Q: How does a binder grip a sheet where hydrophobic side chains lie among acidic and basic ones? The target is small ribosomal subunit protein bS6 from unclassified Spirochaetota, and the binder is a nanobody.

Target: MRPYELTVIFPTEEELYRPAKESVSATLKELGGEIVKEDELGERQLAYEIKDRMRGRYVLYVYKLPPEKVIAAEKVFKLETNILKYLFIRAED

Starting binder: EVQLVESGGGVVQPGGSLRLSCVASRIDFDLLAMAWYRQTPGNQRDWLATIRISGYTSYADSVKGRFTVSRDNAKNTVYLQMNSLRPEDTALYYCRDELNDYWGQGTLVTVSS

A: In general, it must cover the nonpolar surface while finding partners for any charges it buries. All structures and outcomes here are computed, and none is measured. Numbering runs sequentially along each chain, without an antibody scheme.

Q: With leucine in place of the binder's Ile53 and valine in place of Tyr102, is the target held more firmly?

A: No, far less firmly, as predicted. Ile53 in CDR2 touches target Leu60 and hydrogen-bonds through its backbone to target Glu5, while Tyr102 in CDR3 meets target Tyr48. The variant cannot be placed reliably, and neither change can be blamed alone.

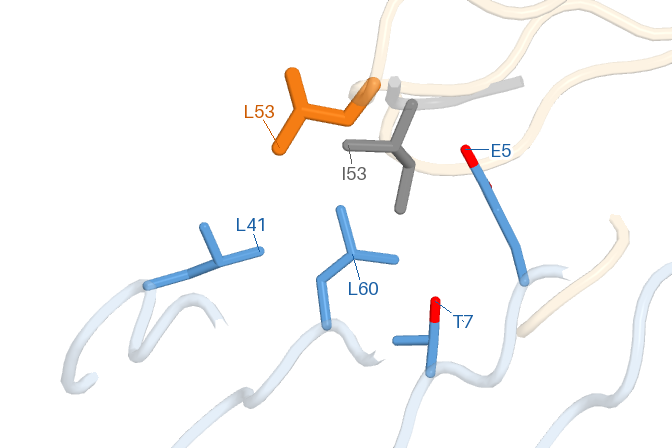
Leucine in place of Ile53 near target Glu5 and Leu60, with the old side chain gray, the new orange and target residues blue. Each close-up shows one of several predicted models, with close polar atoms joined by dashes; the discussion ignores those that don't recur across predictions.

Q: Does serine in place of Asp30 improve binding?

A: No, it makes predicted binding worse. This CDR1 aspartate forms a salt bridge with target Arg44, whereas neutral serine finds no lasting partner.

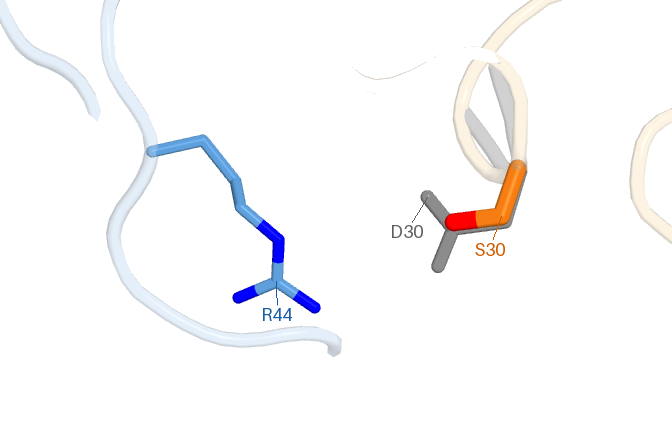
Serine in place of Asp30, beside target Arg44.

Q: With phenylalanine in place of Leu31 and aspartate in place of Leu99, does the binder hold on as well?

A: No, its modelled hold is far weaker, with no dependable arrangement. Leu31 in CDR1 rests against target Leu41, Arg44 and Tyr58, and Leu99 in CDR3 against target Thr7, Lys85 and Leu87. Extra bulk, buried charge or both could be responsible.

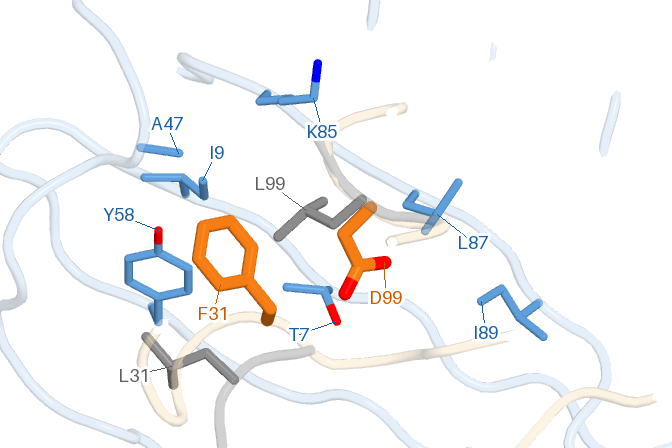
Phenylalanine and aspartate in place of Leu31 and Leu99, laid onto the earlier pose near target Tyr58, Lys85 and Leu87.

Q: With just serine in place of Leu31, does binding go down?

A: Yes, predicted binding falls sharply, and the binder's placement becomes uncertain. Small, polar serine probably cannot cover the patch that leucine does.

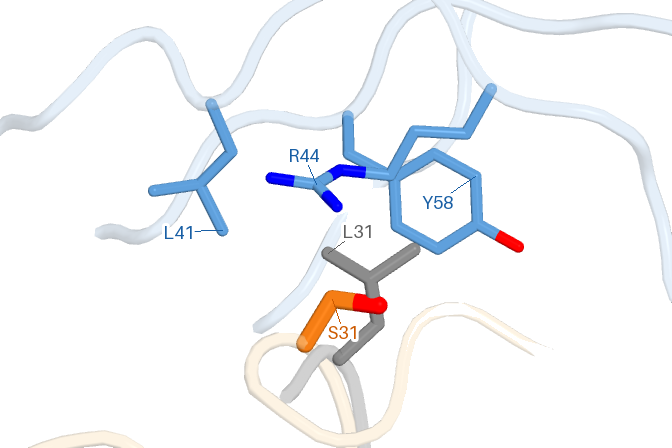
Serine in place of Leu31, near target Leu41, Arg44 and Tyr58.

Q: Is binding preserved with glycine in place of Tyr56 and arginine in place of Ser58?

A: Preserved and improved, by prediction, so this becomes the running best. Both old CDR2 residues only graze the target. Gly56 makes no stable contact, while Arg58 lies against target Arg90 and Glu92, despite sharing the former's charge. This comparison cannot divide the credit.

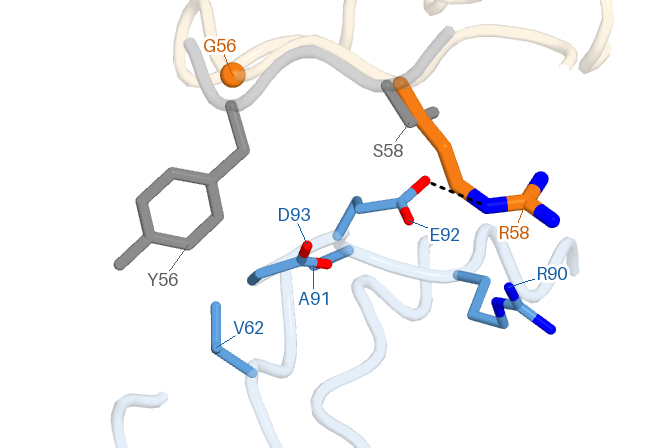
Glycine and arginine in place of Tyr56 and Ser58, near target Arg90, Ala91 and Glu92.

Q: Would it bind better or worse with tyrosine back in place of Gly56?

A: Worse, the prediction says, so glycine itself helps here. Tyrosine touches target Ala91 and CDR2 gains hydrogen bonds, but binder Arg52 loses its salt bridge to target Glu5, and Arg58 leaves target Glu92. The ring may shift the loop.

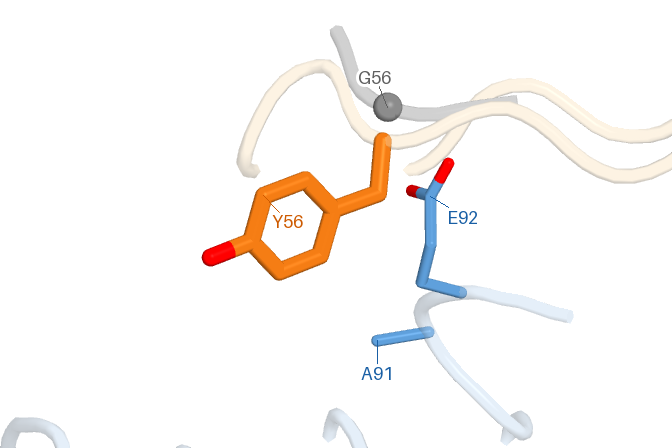
Tyrosine in place of Gly56, near target Ala91 and Glu92.

Q: Do alanine in place of Ser54 and isoleucine in place of Leu99 give a firmer hold than the running best?

A: No, the computed hold is far weaker, with no trustworthy placement. Alanine lacks the hydroxyl that Ser54 in CDR2 offers target Glu5, and isoleucine branches closer to the backbone than leucine. Either could matter.

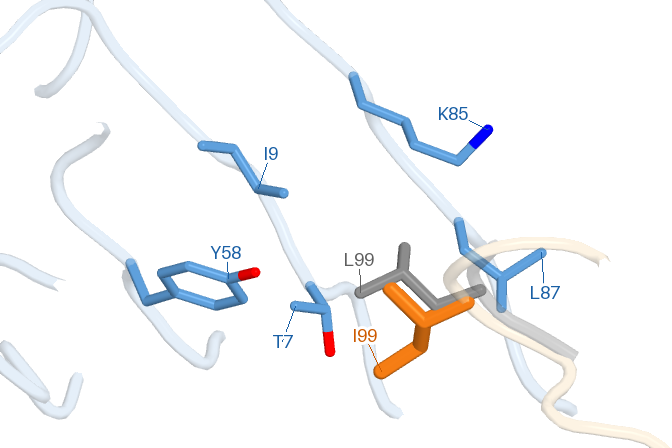
Isoleucine in place of Leu99, near target Thr7, Lys85 and Leu87.

Q: Does aspartate in place of Asn100 improve binding?

A: No, predicted binding worsens. Either residue at this CDR3 position touches target Ala47 and Tyr48, so local contacts don't explain it. Elsewhere, binder Asp28 loses its salt bridge to target Arg44, and binder Asp61 approaches the similarly charged target Asp93.

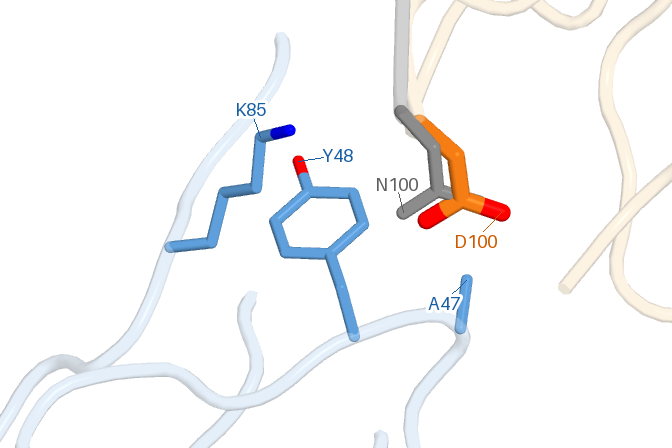
Aspartate in place of Asn100, near target Ala47 and Tyr48.

Q: With isoleucine in place of Asp30, does it hold on as well as before?

A: No, it is expected to hold less well. Like serine, isoleucine gives up the bridge to target Arg44, suggesting that the negative charge is what counts.

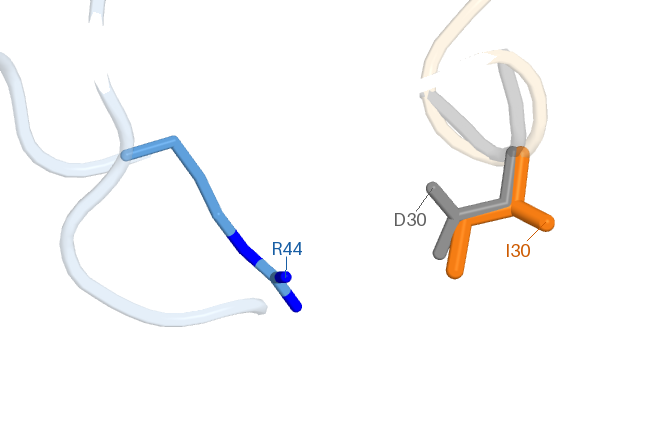
Isoleucine in place of Asp30, beside target Arg44.

Q: With valine in place of Ile53, does binding go down?

A: No, predicted binding goes up, and valine joins the running best. Since the changes at 56 and 58, Ile53 only skims the target. Valine, one carbon smaller, seems to seat better, touching target Glu5 and Leu60. The backbones of Val53 and Ser54 both regain hydrogen bonds to Glu5, although Arg52 loses its bridge there.

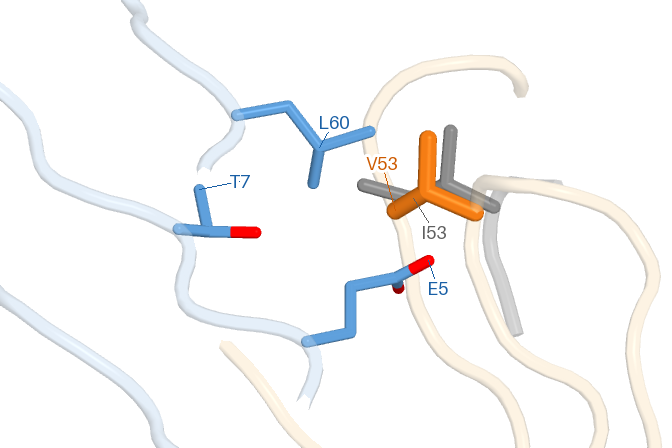
Valine in place of Ile53, near target Glu5, Thr7 and Leu60.

Q: Is binding preserved with threonine in place of Ile27 and lysine in place of Arg58?

A: No, modelled binding is reduced. Position 27 in CDR1 makes little contact either way. Lys58 bridges to target Glu92, but lacks arginine's packing and its bridge to target Asp93. Binder Asp28 also trades its bridge to target Arg44 for other contacts, leaving the cause unresolved.

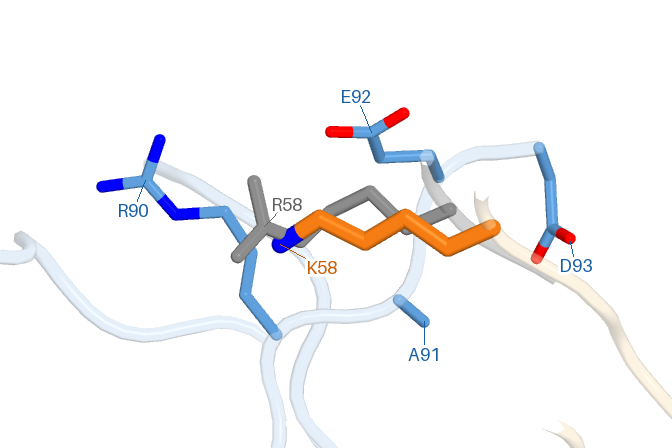
Lysine in place of Arg58, near target Arg90, Glu92 and Asp93.

Q: Would it bind better or worse with isoleucine in place of Ser54?

A: Far worse, by prediction. Serine hydrogen-bonds to target Glu5 through both backbone and hydroxyl. Isoleucine does neither and merely brushes the surface, probably leaving that carboxylate short of partners.

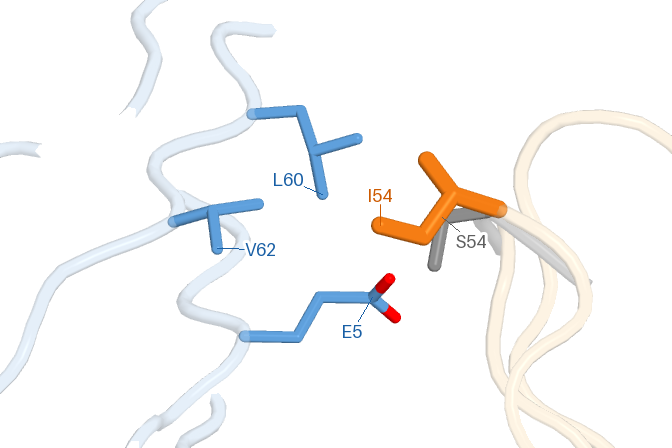
Isoleucine in place of Ser54, near target Glu5, Leu60 and Val62.

Q: Do tryptophan in place of Ala33 and methionine in place of Glu98 leave the target bound more firmly?

A: No, far less firmly in the model. Trp33 in CDR1 spreads beyond alanine's contact with target Ile89 to reach Glu5, Leu6, Thr7 and Leu87, and Met98 in CDR3 meets Ile89. However, binder Val53 and Ser54 lose their backbone bonds to Glu5, so the added bulk may displace CDR2.

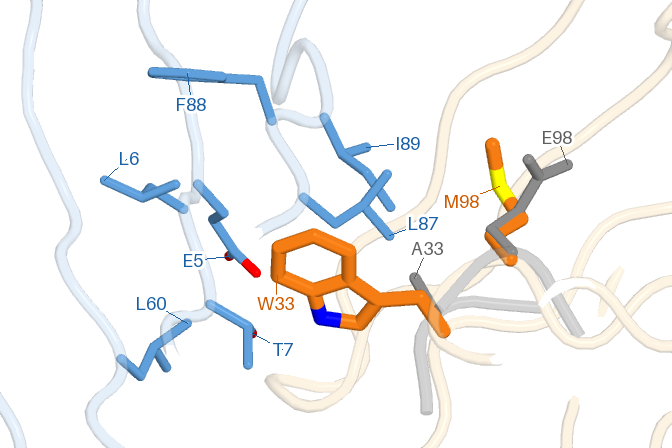
Tryptophan and methionine in place of Ala33 and Glu98, near target Glu5, Leu87 and Ile89.

Q: Do asparagine in place of Ser54 and glutamate in place of Leu99 improve binding?

A: No, predicted binding is far worse, and no convincing complex emerges. Asparagine may fit target Glu5 poorly, and glutamate brings charge toward target Leu87, but their effects cannot be separated.

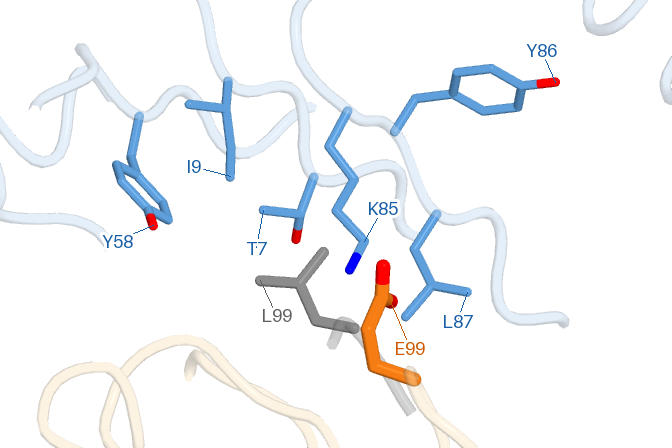
Glutamate in place of Leu99, near target Thr7, Lys85 and Leu87.

Q: With serine in place of Ala33 and phenylalanine in place of Thr57, does it still hold as well?

A: No, the computed hold is weaker. Position 33 still touches target Ile89, and 57 in CDR2 still grazes target Ala91. The contacts offer no clear reason.

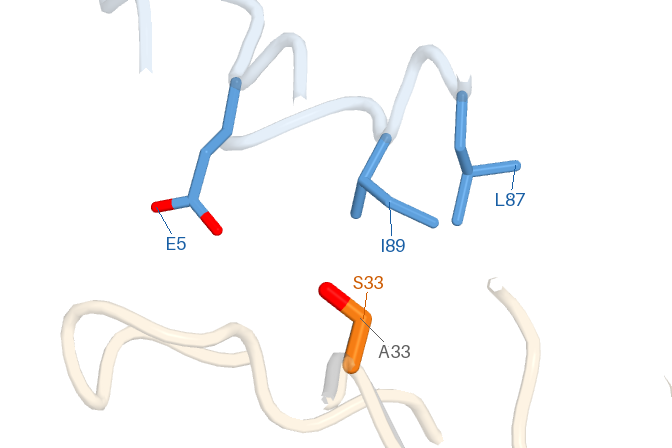
Serine in place of Ala33, near target Glu5, Leu87 and Ile89.

Q: With threonine in place of Arg52, does binding drop?

A: No, predicted binding rises, making this the running best. Threonine keeps this CDR2 position against target Ile89 and Ala91, and exchanges a hydrogen bond to Ala91's backbone for one to target Glu5. A compact hydroxyl side chain may suit that carboxylate better than a long, flexible one.

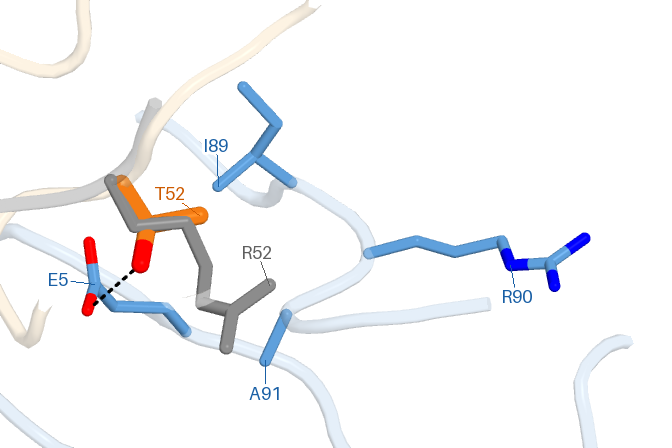
Threonine in place of Arg52, near target Glu5, Ile89 and Ala91.

Q: Is binding preserved with phenylalanine in place of Gly56?

A: Yes, it is predicted to be essentially preserved, and glycine stays. The ring settles against target Val62 and Ala91, but binder Thr52 loses contact with Ala91, and Arg58 its bridge to target Asp93. Gains and losses plausibly cancel.

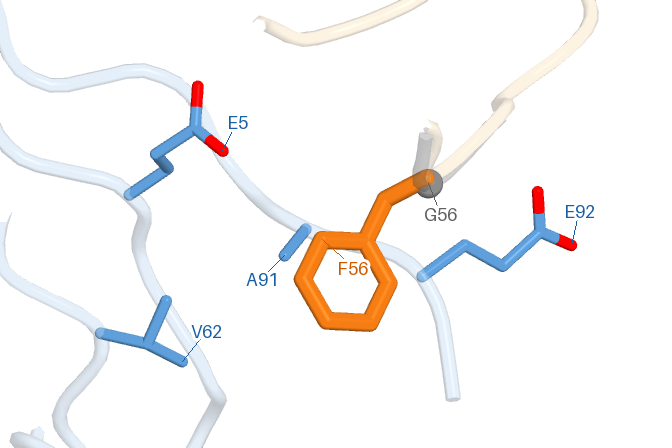
Phenylalanine in place of Gly56, near target Val62 and Ala91.

Q: Which design comes out best overall?

A: The one carrying Thr52, Val53, Gly56 and Arg58. It is predicted to bind far better than the start, with a confidently modelled interface.

Its sequence: EVQLVESGGGVVQPGGSLRLSCVASRIDFDLLAMAWYRQTPGNQRDWLATITVSGGTRYADSVKGRFTVSRDNAKNTVYLQMNSLRPEDTALYYCRDELNDYWGQGTLVTVSS

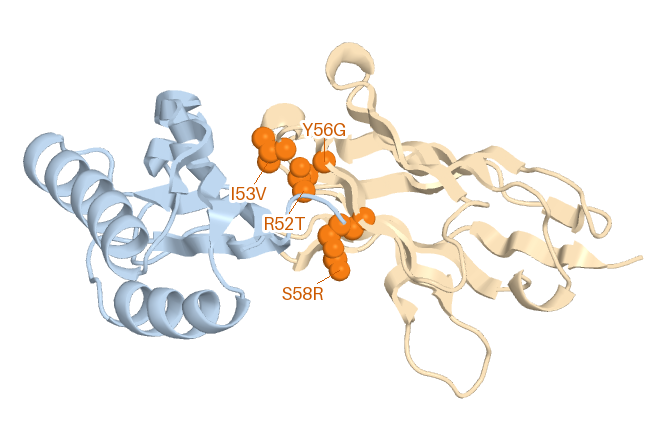
The whole final complex, with the target pale blue, the binder pale orange and changed side chains as orange spheres.

Q: What does this target want from a binder?

A: The predictions favor compact CDR2 residues around target Glu5: hydroxyls at binder positions 52 and 54, with valine between them against target Leu60. They favor acidic residues at 28 and 30 facing target Arg44, and leucine at 31 beside them. At the target's acidic end, they favor binder Arg58 together with Gly56, where phenylalanine is tolerated but tyrosine fares worse.

In CDR3, neutral Asn100 is preferred to aspartate. Leu99 covers target Leu87 and Tyr102 meets target Tyr48, though only paired changes support keeping them. The predictions argue against removing the charge at 30, making 31 small and polar, putting a bulky hydrophobe at 54, or adding packing at the expense of the hydrogen bonds to target Glu5.